Substitutions in a nanobody modeled against a DUF4393 domain-containing protein

Target, a DUF4393 domain-containing protein: MDPNQIEAWKNFLPQSTIEYLVNPSARTTGQALDGVATALCWPLLKLRIIQKAKLEQFTKEIREKNKQIPVENRDSSKVGLAVKAIEEARYQLNEDDIRKLYVNLIASTVDNRKNNVVSPRLATVVSQFGPSEAKFLKTIYQQSGQQLPYGQLRLDRGNSYGYTFPAKIAINDNSNIVNSFNSSLDILVSLGVVNDNQSKKLEKSDDKYSTIEKILRITINMAKELESKELNLVHSYINLTDFGHDLCKCIFE

Starting nanobody, numbered sequentially along the chain: QVQLVESGGGLVQAGGSLRLSCAASGSGFDILSMGWYRQAPGKQRELVAVIFIIGFPKYADSVEGRSTISSDNAKNTVYLQLSSLKPEDTAVYYCNAAAVYTGRDLKAQEYWGQGTQVTVSS

A model of the two together, with the target as the first chain:
Amino acid sequence: MDPNQIEAWKNFLPQSTIEYLVNPSARTTGQALDGVATALCWPLLKLRIIQKAKLEQFTKEIREKNKQIPVENRDSSKVGLAVKAIEEARYQLNEDDIRKLYVNLIASTVDNRKNNVVSPRLATVVSQFGPSEAKFLKTIYQQSGQQLPYGQLRLDRGNSYGYTFPAKIAINDNSNIVNSFNSSLDILVSLGVVNDNQSKKLEKSDDKYSTIEKILRITINMAKELESKELNLVHSYINLTDFGHDLCKCIFE
Amino acid sequence: QVQLVESGGGLVQAGGSLRLSCAASGSGFDILSMGWYRQAPGKQRELVAVIFIIGFPKYADSVEGRSTISSDNAKNTVYLQLSSLKPEDTAVYYCNAAAVYTGRDLKAQEYWGQGTQVTVSS
Repeated sequence: MDPNQIEAWKNFLPQSTIEYLVNPSARTTGQALDGVATALCWPLLKLRIIQKAKLEQFTKEIREKNKQIPVENRDSSKVGLAVKAIEEARYQLNEDDIRKLYVNLIASTVDNRKNNVVSPRLATVVSQFGPSEAKFLKTIYQQSGQQLPYGQLRLDRGNSYGYTFPAKIAINDNSNIVNSFNSSLDILVSLGVVNDNQSKKLEKSDDKYSTIEKILRITINMAKELESKELNLVHSYINLTDFGHDLCKCIFE
Repeated sequence: QVQLVESGGGLVQAGGSLRLSCAASGSGFDILSMGWYRQAPGKQRELVAVIFIIGFPKYADSVEGRSTISSDNAKNTVYLQLSSLKPEDTAVYYCNAAAVYTGRDLKAQEYWGQGTQVTVSS
């Protein structure tokens, strides 16, 4: 724990919370962090930027999640990362999916079972998520091997002339269609969370690619666009980076 | 089974605007397209606008330039904004969806709403 960070926050934190932060042997780190959340969010609550009910929900979720950490695994040595995560979270408490990511992240920073995956950048990366990114990343994380096959149709007229339709369609392990992720994919790639393996086929996924192709061809036919043997499926897939895997362990577990 | 519920119809003055919405409900399906057809008395049902899962909207010539179709995929809802309304736009407007059922035959099946009356007065 960084004493200079605690000193800077003394004007905004309850004295009981400061006492828990400076006493690393305390077994109530989770209770201290809900007090930190209240103090850091108070100015935004006063300005009516945050609803009181959402702050109360956030502090309750922090307390309940941190109580799940076995006493022997509670670790206050990285509490500064928990404070940073709370700082980032306070502008996004209205988005339930995003708030829950931060609750999990905060718990991970004070749980020594997560020490090998917690890093200073996690809160900053999560702060750049909207609900679409959170949902899409969770979908990828839940797939076998944390890999998601997807496809696009391409009209290929030969001689390097061609057009790839921009729509990307994936099939998850439950055989559900995953769509409308182009922007979320670009964001997750730019943040270093996932790889977009364009035009690279994922092994042992022929059934999913066949389904993707059928869906795309049905859609093109309904639009009365091209229905042609010159249309080919571009086989692609998405996987987590090493950083993406570490992030997911902190925000989804 | 897909169920479609339209709203937003009614009486509008010529030159005015309206916004139709259609929500799809049910479970075990994936929507491939949603859109709007209309049927004036004594005429055949005709396409007004449709938007596909690939994000490609199509419009009938009669409403192009004064209509916008959009979707909220999280809510399985489609919206049609019509402006510069004319008496010729008077019709029953039907929501249409094409859907497939997950884990079943991948044939798209069409579903229709009950329709909502739009009347444009001169």

All structures and outcomes here were computed, so statements about binding are predictions rather than measurements.

Round 1 introduced D30N/F52Y/F56Y/A99V, and predicted affinity increased. In CDR1, N30 kept the contact with target I177 and added a hydrogen bond to its backbone, which an amide can donate and aspartate cannot. In CDR2, Y52 lay against target T219, M222 and A223 as phenylalanine had, while Y56 traded target E225 for the ring of F165. V99 in CDR3 made no lasting contact. The gain could not be assigned to one substitution, and all four were carried forward in the new parent.

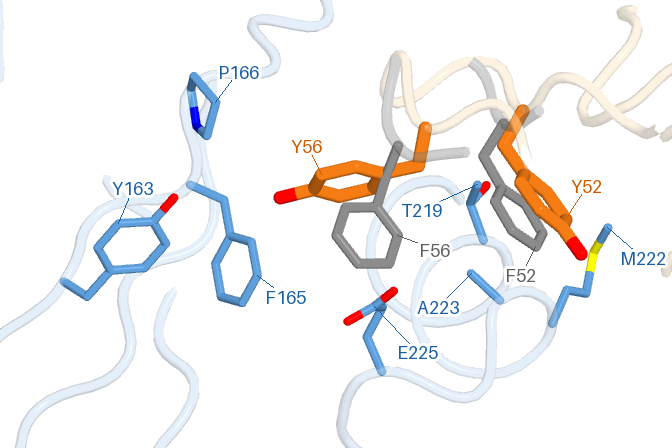
F52Y and F56Y near target F165, T219, M222, A223 and E225, with old side chains gray, new ones orange and target residues blue. In every panel, a dashed line is a polar contact in that particular model; some don't hold up in repeat predictions, and the text doesn't count them.

In round 2, S33F/I53H/K58P was predicted to be severely damaging, and no reliable complex emerged. The parent's I53 had rested against target I169, I177, N179 and T219, a largely nonpolar site that may suit histidine poorly. Phenylalanine added bulk where S33 had only grazed target M222, and proline could have strained the binder's backbone. The parent was retained.

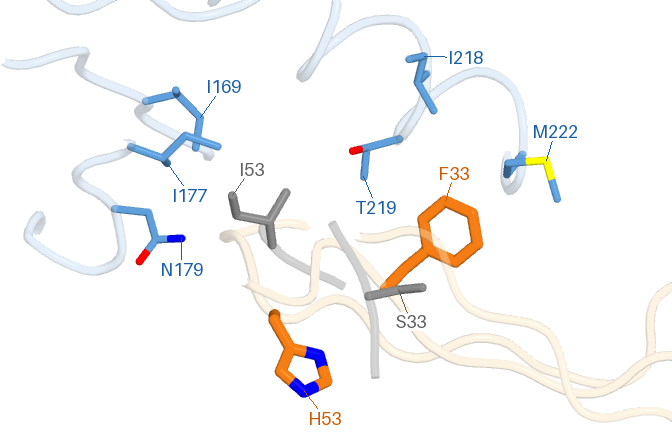
I53H and S33F with target I169, I177, N179, I218, T219 and M222.

G55E/A98V, in round 3, was expected to enhance affinity and became the parent. V98 in CDR3 met target M222 as alanine had, perhaps covering the methionine more fully with its extra methyl groups. Neither glycine nor glutamate at binder position 55 touched the target consistently, so the contacts left the cause unsettled.

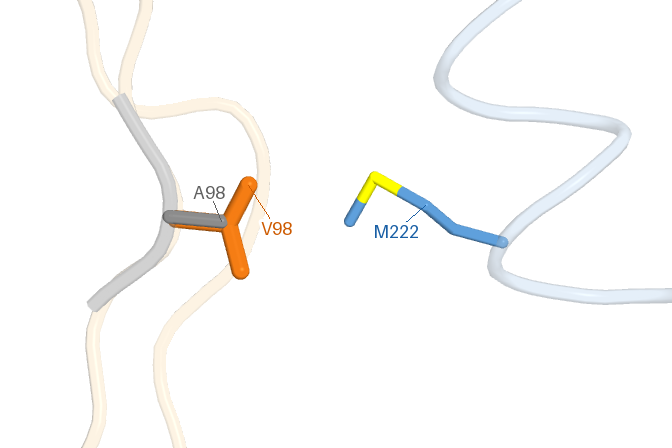
A98V beside target M222.

With N30T/L32F/E55H/A108D in round 4, predicted affinity decreased sharply, and the variant could not be placed with confidence. In the parent, N30 hydrogen-bonded to the backbone of target S175 and I177, and L32 leaned on the target helix at I218 and M222. A rigid ring may have fitted there less well than leucine. Binder positions 55 and 108 had been making no stable contact. Nothing was kept.

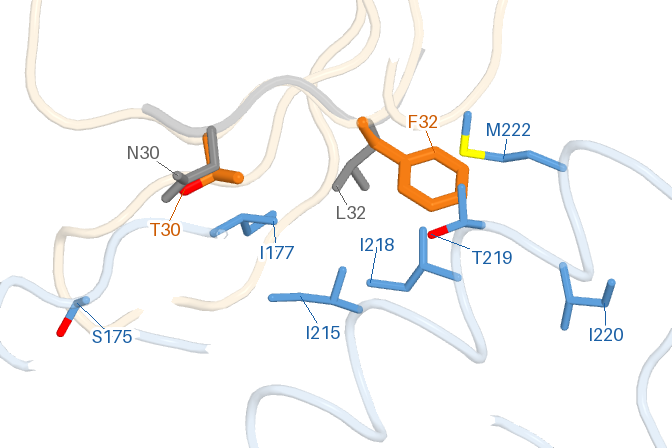
L32F and N30T, overlaid on the parent's pose, with target S175, I177, I215, I218 and M222.

Round 5 tested N30S/L32S/E55D/V100Y, which was expected to reduce affinity greatly and was dropped. Again there was no dependable pose. Serine at binder position 32 gave up the hydrophobic surface that had met target I218 and M222, and at position 30 it may have been too short to reproduce asparagine's hydrogen bonds.

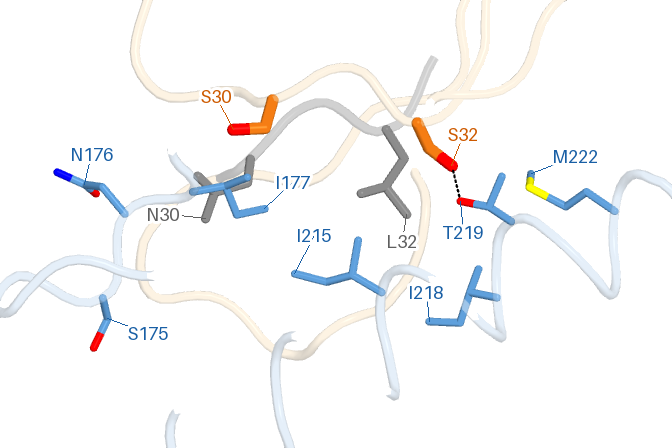
L32S and N30S with target S175, N176, I177, I218 and M222.

The round 6 set, Y52I/I53N/I54Y/A108V, was predicted to be highly damaging. I52 still reached target M222 and A223, along with T219. N53, however, lost isoleucine's packing on target I169 and T219, making a hydrogen bond from its backbone to S180 instead. Y54 left target A167, T219 and I220, and V108 only brushed I218. Losing the nonpolar contacts of both CDR2 isoleucines was a plausible cause. The parent stood.

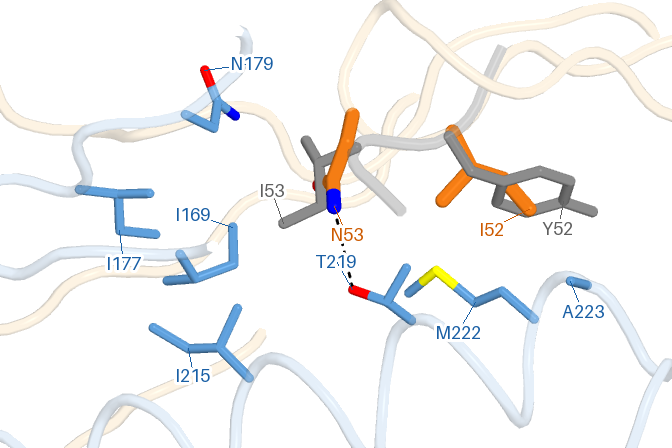
I53N and Y52I with target I169, I177, N179, T219, M222 and A223.

Predicted affinity decreased steeply for Y52E/V98A in round 7, which gave no credible pose and was set aside. Both original side chains had packed against target M222. Alanine at position 98 had been accommodated in earlier parents, so suspicion fell mainly on the glutamate, which put a charge against a nonpolar stretch of helix.

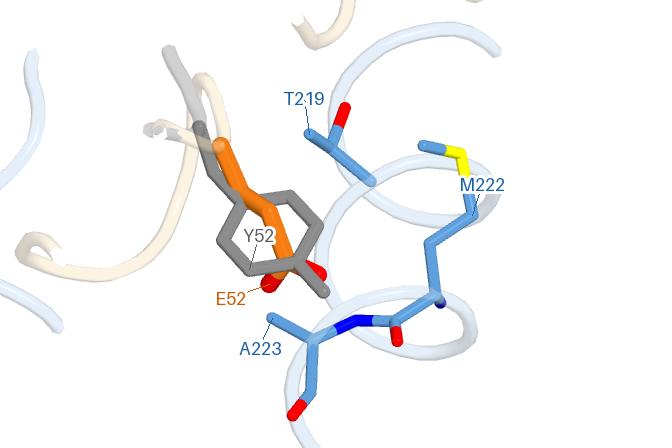
Y52E, superimposed on the parent's pose, with target T219, M222 and A223.

Round 8 combined N30T/L32N/I54W/L106Q and was expected to reduce affinity. The binder shifted. T30 kept a hydrogen bond to the backbone of target S175, but N32 and the unchanged V98 both lost target M222. W54 moved from target A167, T219 and I220 to I177, while Q106 exchanged packing on target T211 and K214 for a hydrogen bond from its backbone to K214. New contacts, including a hydrogen bond from binder E55 to target N179, apparently did not compensate, and the parent stayed.

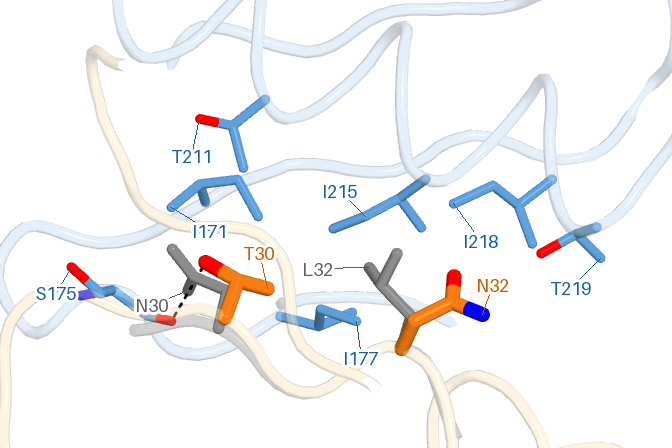
N30T and L32N, with the parent laid onto the variant's pose, near target S175, I177, T211, I215 and I218.

In round 9, S33G/P57T/A108G was predicted to be advantageous. The substituted residues did little directly: G33 grazed target M222, G108 grazed I218, and T57 had no persistent partner. Nearby, binder I54 moved from target A167 to L153 and F165, and binder E55 settled against A167. Added backbone freedom may have let CDR2 seat better, though this was only an inference. The variant became the parent.

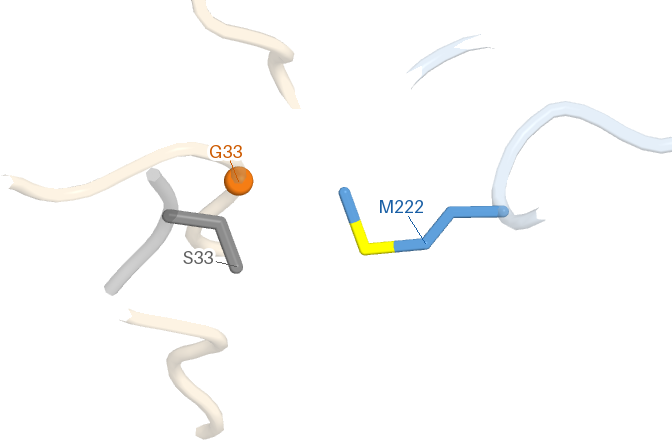
S33G beside target M222.

Y52N/Y56L/G103A followed in round 10, and predicted affinity decreased greatly. The parent's tyrosines had by now combined packing with hydrogen bonds, Y52 to the backbone of target M222 and Y56 to target E225. N52 bonded to the backbone of target T219 but lost M222 and A223. L56 kept target F165 and A223 but lost E225 and L226. A103 gained packing on target I171 and S175 and a backbone hydrogen bond with S175, seemingly too little to offset the tyrosines. The set was discarded.

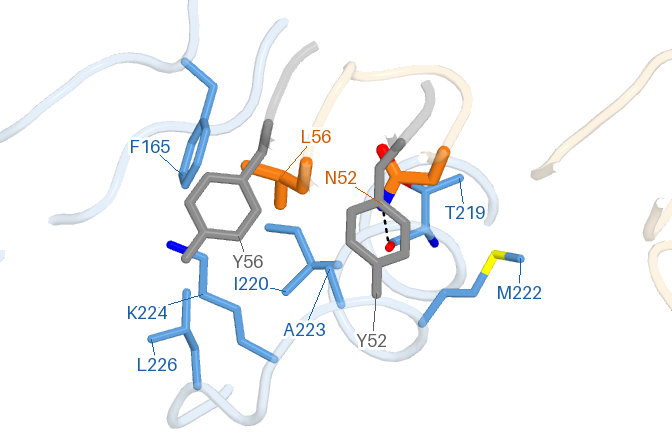
Y56L and Y52N with target F165, T219, I220, M222, A223 and L226.

Round 11 made Y52F/I54A, predicted to be strongly damaging. F52 preserved the ring's packing but, lacking a hydroxyl, lost the hydrogen bond to target M222. A54 touched only target A167, where isoleucine had reached L153, F165 and T219, and binder Y56 also came off F165. Either substitution could have been responsible, and neither was kept.

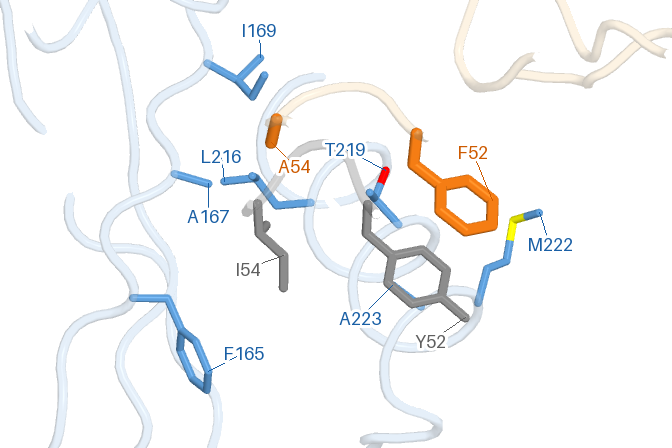
Y52F and I54A with target F165, A167, T219, M222 and A223.

For E55D/G103N/Q109E in round 12, predicted affinity was essentially unchanged. The shorter D55 scarcely reached target A167, and N103 and E109 held no contact. Binder T102 switched its hydrogen bond from target N176 to the backbone of S175. These peripheral positions seemed to tolerate the changes, but the parent was not replaced.

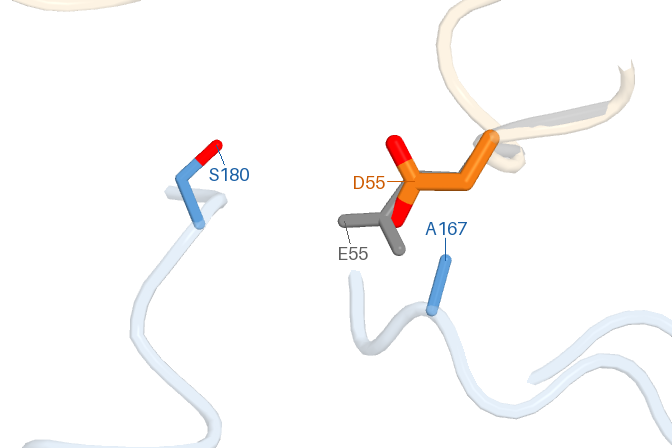
E55D near target A167 and S180.

A large decrease in predicted affinity came with G33S/Y52F/I54Y in round 13. S33 grazed target M222 as glycine had, and F52 again lacked the hydrogen bond. Y54 retained isoleucine's partners and added target L216, but neighboring binder I53 lost target T219. The larger ring may have displaced its neighbor, although its effect was not isolated. The parent remained.

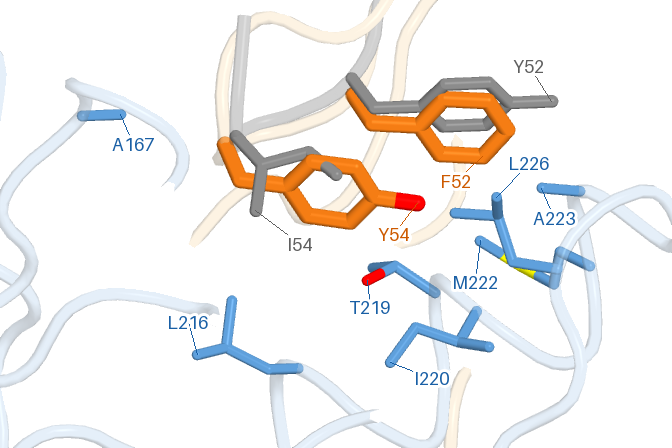
I54Y and Y52F with target A167, L216, T219, I220, M222 and A223.

L32Y/Y52V/E55D/L106A, in round 14, was expected to reduce affinity drastically and yielded no trustworthy pose. D55 had appeared in a tolerated set, which pointed to the others. V52 removed both ring and hydroxyl, Y32 added bulk beside target I218, and A106 shortened the side chain that had packed against target T211 and K214.

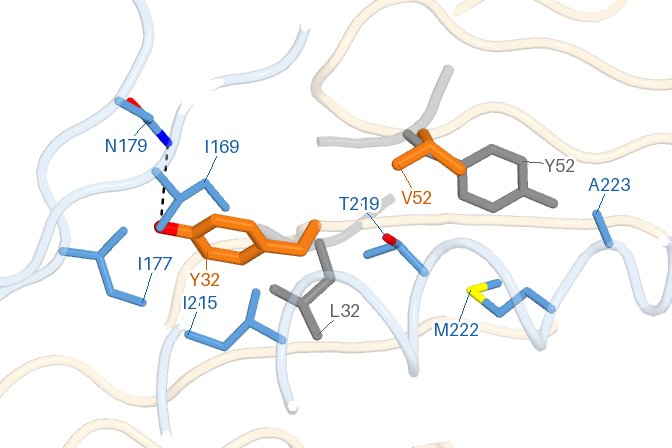
L32Y and Y52V with target I169, I177, I215, T219, M222 and A223.

The best design was the round 9 variant, carrying D30N/S33G/F52Y/G55E/F56Y/P57T/A98V/A99V/A108G. Its predicted affinity was far above that of the start, with moderate confidence in the modeled interface.

Final sequence: QVQLVESGGGLVQAGGSLRLSCAASGSGFNILGMGWYRQAPGKQRELVAVIYIIEYTKYADSVEGRSTISSDNAKNTVYLQLSSLKPEDTAVYYCNAVVVYTGRDLKGQEYWGQGTQVTVSS

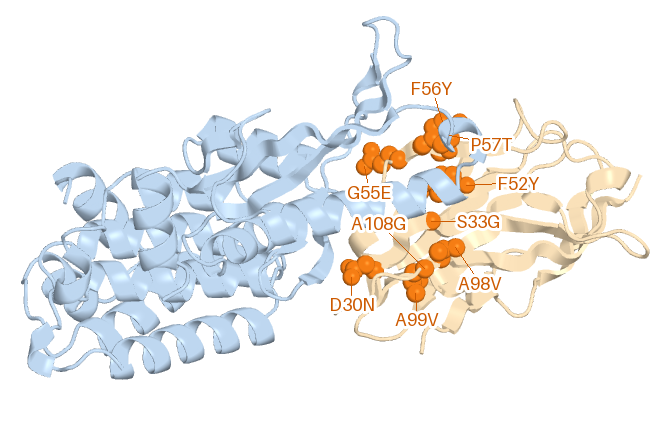
The final complex, with the target pale blue, the binder pale orange and side chains that differ from the start as orange spheres.

For this target, the predictions favored nonpolar coverage of the helix around I218, T219, M222 and A223 and of the adjoining L153, F165, I169 and I177, supplemented by hydrogen bonds. Binder CDR2 carried most of this, with isoleucines at 53 and 54 and tyrosines at 52 and 56 that both packed and hydrogen-bonded. Binder L32, V98 and L106 supplied aliphatic contacts along the helix, while N30, framework N73 and T102 hydrogen-bonded to target I177, S180 and N176, respectively. Glycine suited binder positions 33 and 108, and positions 55, 103 and 109 allowed some variation. The predictions argued against replacing Y52, and against polar, aromatic or much smaller side chains in place of binder L32, I53 or I54. Since substitutions always came in groups, these preferences remained inferences.